Designing a minibinder for a Cytophagales SGNH hydrolase-type esterase domain-containing protein

The target is an SGNH hydrolase-type esterase domain-containing protein from Cytophagales.

Target sequence: MFLTSCDNLLDKIVPSKKDDRDKTLAFFGDSLTIGTGGTRSLGDWVGDAFSGRPTFTDGINGQIALSIAIRQGGVPLTLSVAGGKFDGTNPVAVTKLNNEFLSTPLNSNVYSKTGTLAGVKCTITRKALPDVGERYTVQPVTKAAETDTANKPLSETQPDIPVPDDSVFELEDAVRLRTATQILWYGRNDMTWGQPTDNILSAIKSSVAYIAEPRRYLVLGILPASTENKGTERYAKVTAFNDDLAMLYRDSYVPMTPPTDSEMNAIGFTPSTEDLEDIEKGNFPRRMRAANNTDEIHLNNFGYQIVANRVVRKIKDLKY

Starting minibinder: MRLTDEERKELRQEAFEEFMKGMRALARLMNKLKEAGLPEALKKVREMEKEFEKEYQEFMDSL

The two are predicted to dock like this:
């Protein structure tokens, strides 16, 4: 007779209807998600309203929708490596990616993600090198200690496992967070860089489809830039796209319309007449923008609080 | 003044609503003055806005 402990544990795995569901709030996006221009991420602002719930915030300045959907897991990351195999413990150069999903034109930060490639736990790392540009490497995960020699290095006991062309790199964060309540806020940079809006929609659909059932998610609209006002072609493009998101996602959609009087009052924001002019033109007030009202994209703490309070309201209303 | 917490909250809400009405009226006037090319009148209205904001804030601080 098979011992009962493993079978009993599996028999006690229950559907999500029991009150022990994953309560993590996971935020995927760009510079807006990490709160660039303010002092706190969107995840921090929202998390304050939900004491005891884990939060995970993952944003990279300047990224387009496809890159974010890959980090979130909705679109698979595929790659090839130099030599078509691992090289012991050494990093191997990535020679092909379906998307430079950790890259941004806005900084040269080193970004890394852990995952699985060809059955091997790996770190994929982005570096932006002067003179040569974007470089990606994949390296088998070794022990966290830099000088730990107490155990055999993981790579010394593994063969140089082949990595077929266009192999899937399965991101650990993406798999882990499939059960979270996900807050998706991306596509602003696609608008700025003139990318087709269908690329944004396809990416968002893929992200939502990746979320485990029962899907708990919010889709935030594109925040208009400060120069995208009523009467401009760019405003029309942003608002038409946001209307499509609203129609598709209904109760899970969070608008990026200007704040209401009640919303401004709730955060202690007192608009100037110039702020009211911006609102009438369909934009957030300029005194909710970063860099002393001069940033065309990013919000300050007032602006992020407006967005956070909308997200909090939706999480509560939907009982997420 | 001995307002209850509920009365104080209600009065703050009413003051904010009236402030917003006034600011919107000033914003409309400023837009008309900009369109008409009247910079001296626009400067006067900006001074009125600053005084209105100051009086509003002093009232709210008193609550």

All structures and changes in binding described here come from computation, not experiment.

Round 1 makes the substitution N31Y in the binder's first helix, where Asn31 only grazes the target's Glu277. The variant is predicted to bind more weakly, and the starting design remains the parent sequence. No reliable bound arrangement emerges, so poor accommodation of the bulky ring is only a guess.

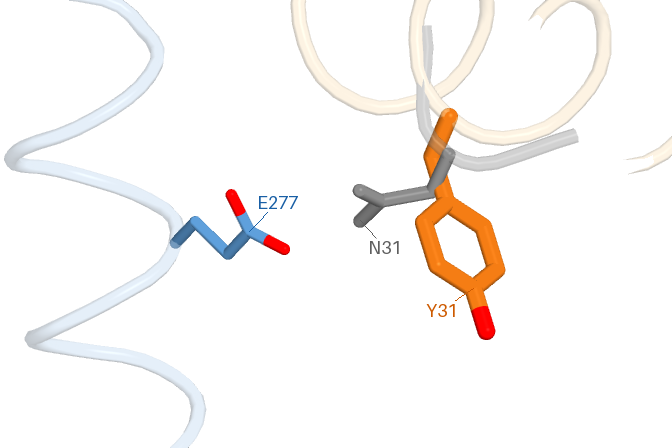
N31Y beside target Glu277, with the old side chain gray, the new one orange and target residues blue. These views use one predicted model apiece and draw its polar contacts as dashes; some don't hold up in repeat predictions, and the text doesn't count them.

Round 2 pairs F19L with R46N. Phe19, in the first helix, rests against the target's Thr270, while Arg46, in the second, forms a salt bridge with the target's Glu274. Together they are expected to hurt binding. The variant cannot be placed with confidence, and either the lost ring or the lost charge could be responsible.

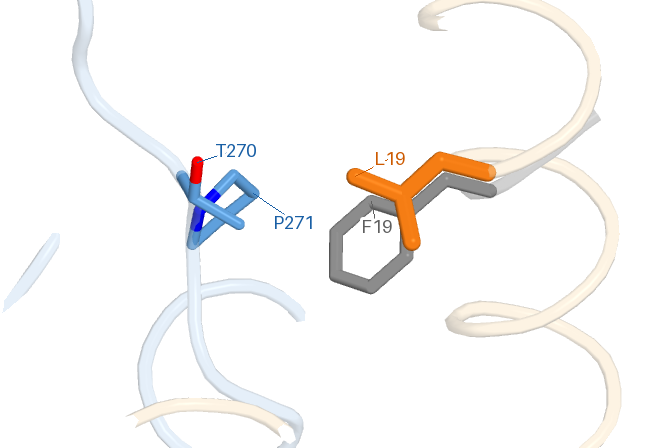
F19L with target Thr270 and Pro271.

Round 3 tries M23A and E53M. Met23 lies against the target's Ser272 and Thr273, and Glu53, in the second helix, brushes its Pro271 and Ser272. The pair is predicted to impair binding. Its placement is uncertain; alanine may leave a hollow where methionine sat, but neither substitution is tested alone.

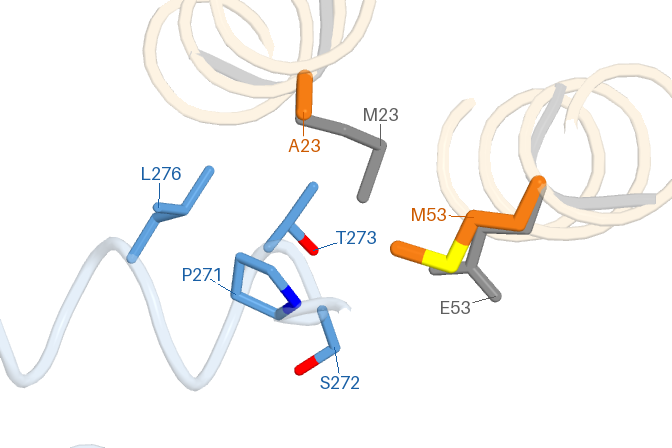
M23A and E53M overlaid on the parent's pose, with target Pro271, Ser272, Thr273 and Leu276.

Round 4 combines Q13L and R24E in the first helix. Gln13 hydrogen-bonds to the target's Asn265, and Arg24 forms a salt bridge with its Asp261 while leaning on its Leu276. Weaker binding is predicted, with no dependable model of the complex. Leucine's side chain cannot hydrogen-bond, and glutamate would bring like charges together, so either could contribute.

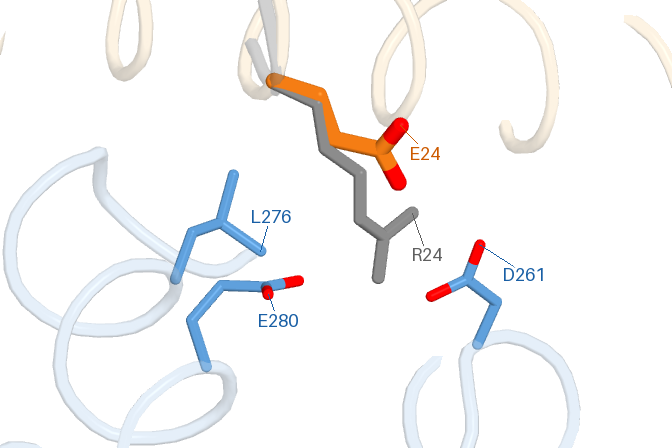
R24E overlaid on the parent's pose, with target Asp261, Leu276 and Glu280.

Round 5 introduces A27L, at a first-helix alanine that touches the target's Thr273. This design is predicted to bind much more tightly and becomes the parent sequence. Leu27 keeps that contact and also reaches the target's Leu276 and Glu277. It probably fills space that alanine left empty, covering nonpolar surface on the target's helix.

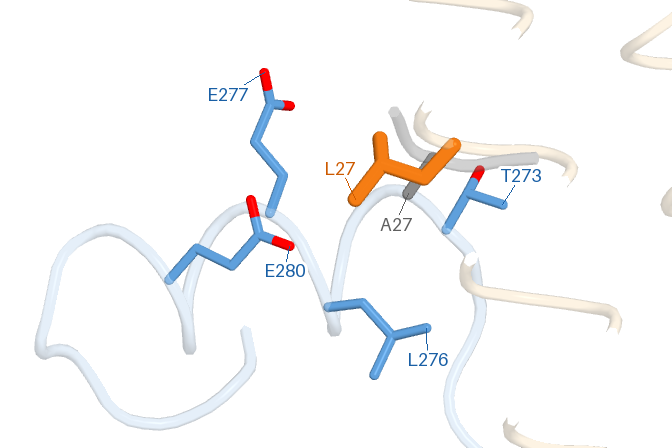
A27L with target Thr273, Leu276, Glu277 and Glu280.

Round 6 brings R46A and E53L. In the current parent, Arg46 has no lasting target contact, and Glu53 still just skims the target's Pro271 and Ser272. The combination is expected to hurt greatly and is dropped. No trustworthy complex is obtained, and such sparse original contacts do not explain the loss.

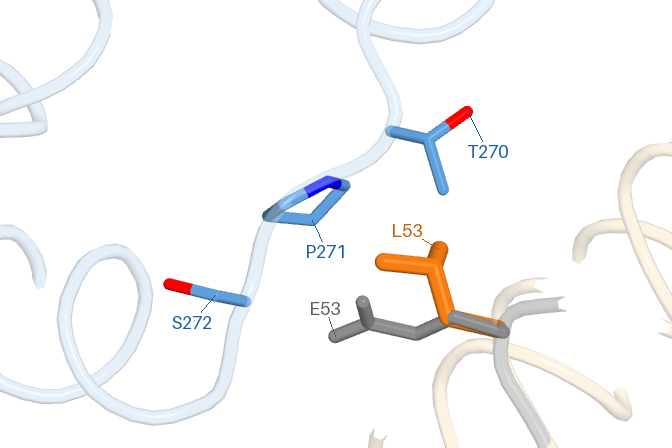
E53L with target Thr270, Pro271 and Ser272.

Round 7 makes M20L and L27R. Met20, in the first helix, sits against the target's Asp261 and Pro271, and Leu27 against its Thr273, Leu276 and Glu277. Much weaker binding is predicted, and the binder's position is unresolved. Despite the nearby acids, arginine may suit leucine's snug site poorly, though the change at 20 could also be to blame.

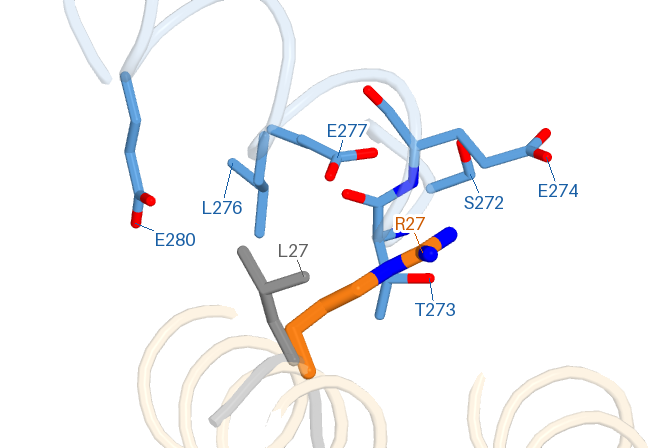
L27R overlaid on the parent's pose, with target Ser272, Thr273, Glu274, Leu276, Glu277 and Glu280.

Round 8 tests Y56N in the second helix, where Tyr56 lies on the target's Thr270. It is predicted to impair binding severely. Asn56 still touches Thr270, the binder's Phe16 gains contact with target Met264 and Pro271, and its Gln57 hydrogen-bonds to Thr270. However, the binder's Glu49 loses a hydrogen bond to target Thr273. The ring may both cover the target's loop and hold the binder in register.

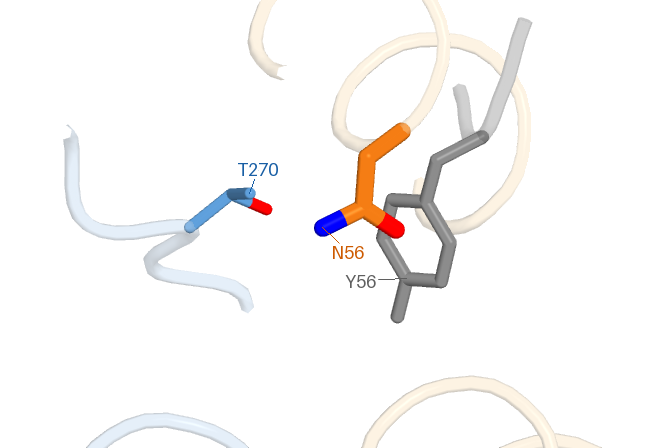
Y56N with target Thr270.

Round 9 reverses a first-helix charge with K34E. In this parent, Lys34 only lightly touches the target's Glu277. The substitution is expected to hurt. Glu34 has no stable partner, and the binder's Glu49 loses its hydrogen bonds to target Thr273, although binder Glu53 gains a salt bridge to target Arg287 and binder Gln57 a hydrogen bond to target Thr270. Repulsion from Glu277 plausibly shifts the binder.

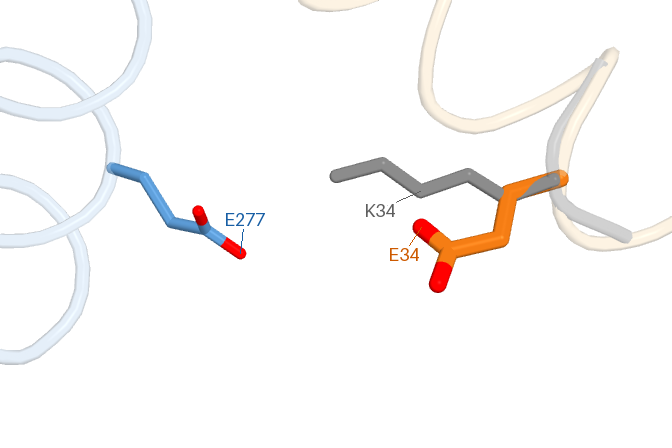
K34E with target Glu277.

Round 10 joins L27I to E53V. Leu27 is nestled against the target's Thr273, Leu276 and Glu277, while Glu53 is barely within reach of its Pro271 and Ser272. The variant is predicted to bind far more weakly and has no convincing bound pose. Both new side chains branch at the beta carbon, which can alter packing and favors helices less, but their effects cannot be separated.

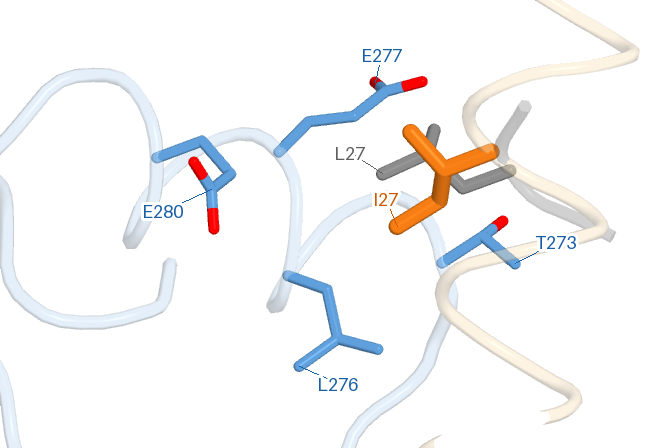
L27I with target Thr273, Leu276, Glu277 and Glu280.

Round 11 couples R46K with E53M. Arg46 lacks a steady partner, and Glu53 makes only glancing contact with the target's Pro271 and Ser272. The pair is predicted to improve binding, and both substitutions enter the parent sequence. Lys46 also stays clear of the target, whereas Met53 settles against Ser272. A flexible, unbranched, nonpolar chain may fit here better than leucine or valine. Still, every substitution at 53 has had a companion, including E53M in the unfavorable round 3, so the credit stays with the pair.

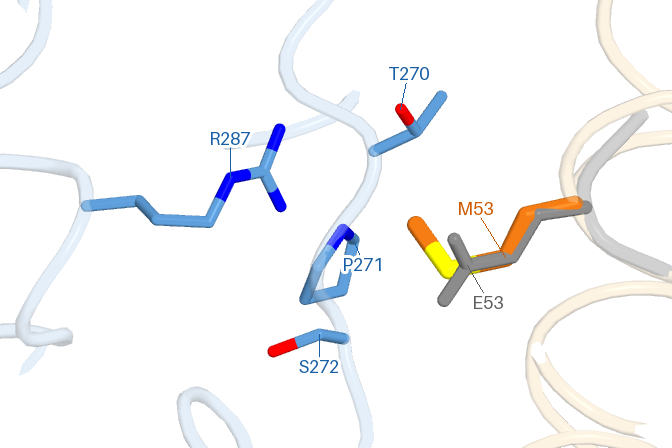
E53M with target Thr270, Pro271, Ser272 and Arg287.

Round 12 makes F19Y and M23I. Phe19 contacts the target's Thr270, and Met23 its Ser272 and Thr273. These are expected to help, and both are carried forward. Tyr19 retains Thr270, adds packing on target Pro271 and hydrogen-bonds to that proline's backbone. Ile23 keeps methionine's contacts and extends to target Leu276. The gain could come from the hydroxyl finding a backbone partner, from fuller nonpolar packing, or from both.

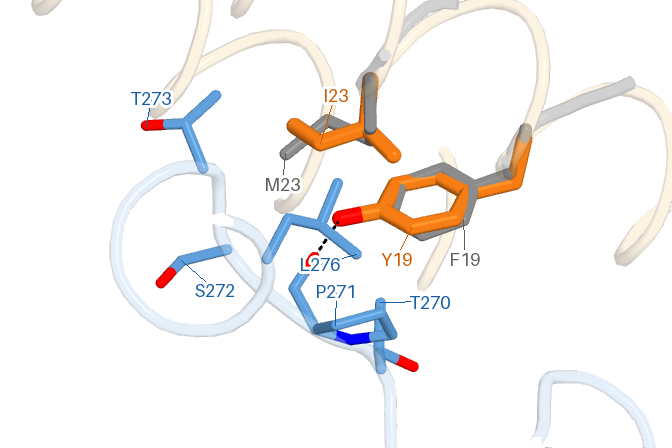
M23I and F19Y with target Thr270, Pro271, Ser272, Thr273 and Leu276.

Round 13 tries G22E in the first helix and M60W in the second. Neither original residue consistently touches the target. The design is predicted to bind more weakly and is set aside. Glu22 finds no partner, Trp60 reaches target Gly268, and binder Phe16 picks up target Met264. These added contacts do not account for the result.

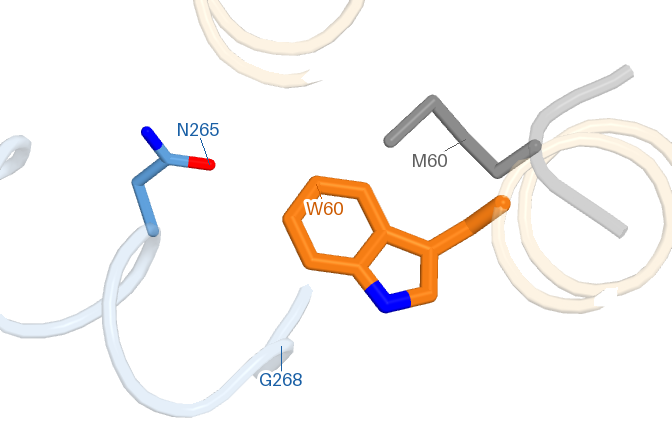
M60W with target Asn265 and Gly268.

Round 14 makes E51K, at a second-helix glutamate with no persistent target contact. Predicted binding is essentially unchanged, so the parent stays. Lys51 does not engage the target either, which probably explains why reversing this charge matters so little.

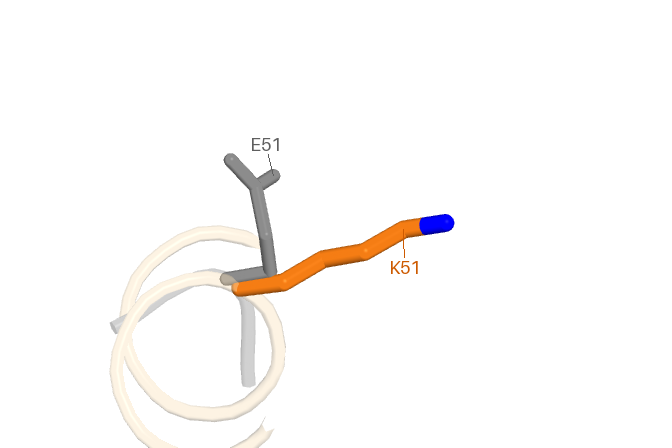
E51K, with no target residue near enough to draw.

Round 15 pairs D5E and M30L in the first helix. Asp5 makes no regular target contact, and Met30 rests on the target's Thr273. The pair is expected neither to help nor to hurt, and is not kept. Glu5 remains unengaged and Leu30 touches Thr273, so both seem to preserve the old roles.

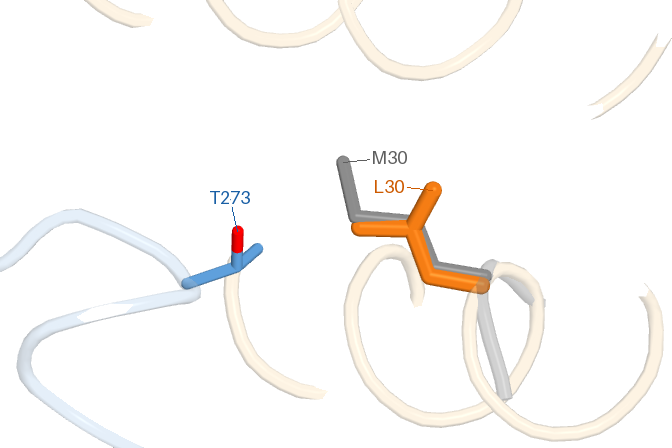
M30L, from the variant also carrying D5E, with target Thr273.

Round 16 takes M30L alone, again replacing the methionine beside target Thr273. Binding is predicted to stay about the same, and the parent keeps Met30. Leucine maintains the contact, suggesting that either nonpolar side chain serves here.

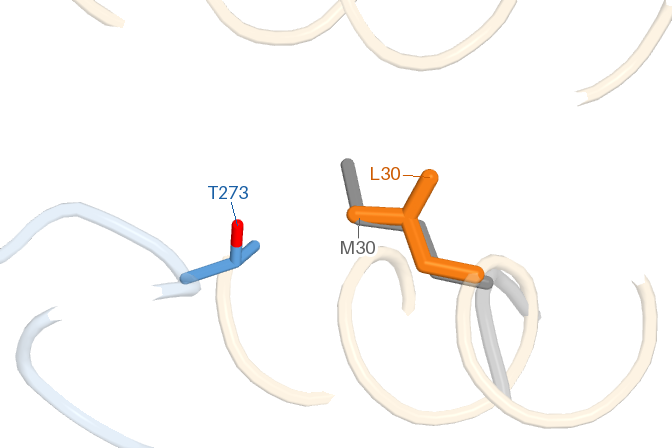
M30L alone with target Thr273.

Round 17 combines I23V and E49K. Ile23 touches the target's Ser272, Thr273 and Leu276. Glu49, in the second helix, lies against Thr273 and hydrogen-bonds to both its side chain and its backbone. The substitutions are predicted to impair binding sharply. Val23 loses Ser272. Lys49 keeps the packing and side-chain hydrogen bond and gains a salt bridge to target Glu274, but loses the backbone bond, since lysine cannot accept a hydrogen bond as glutamate does. The new bridge apparently cannot offset the combined losses.

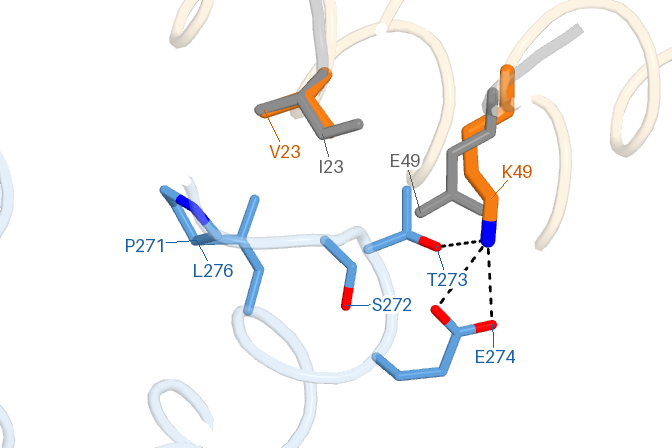
I23V and E49K with target Pro271, Ser272, Thr273, Glu274 and Leu276.

The best design overall is the parent from round 12, carrying F19Y, M23I, A27L, R46K and E53M. It has a confidently modelled interface and is predicted to bind much more tightly than the starting design.

Final minibinder: MRLTDEERKELRQEAFEEYMKGIRALLRLMNKLKEAGLPEALKKVKEMEKEFMKEYQEFMDSL

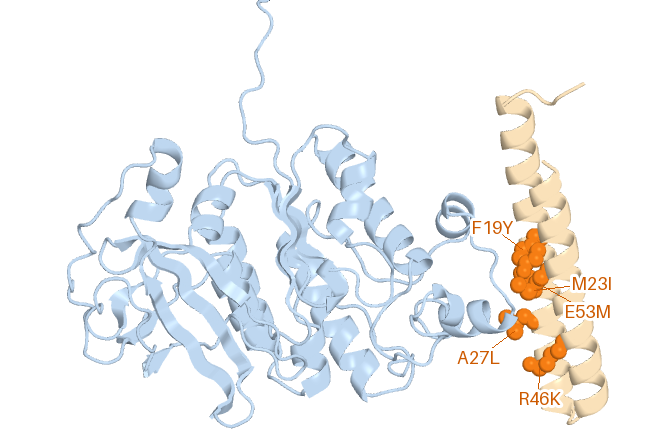
The final complex, with the target pale blue, the binder pale orange and side chains that differ from the start as orange spheres.

The predictions favor a binder that covers the target from Thr270 to Glu277 with well-fitted nonpolar and aromatic side chains. The clearest preferences, each from a lone substitution, are leucine over alanine at binder position 27 and tyrosine over asparagine at 56. Tyr19, Ile23 and Met53 are favored along the same stretch, though only as members of pairs, and position 30 accepts methionine or leucine. Binder Phe16 and Met20 extend the packing toward target Asp261.

Polar contacts complete the modelled interface: binder Glu49 accepts hydrogen bonds from target Thr273, Gln13 bonds to target Asn265, and Arg24 and Lys34 form salt bridges with target Asp261 and Glu277, respectively. The predictions argue against tyrosine at 31 and glutamate at 34. Less certainly, because they come paired, they disfavor smaller residues at 19 and 23, glutamate at 24, arginine or isoleucine at 27, lysine at 49, and leucine or valine at 53.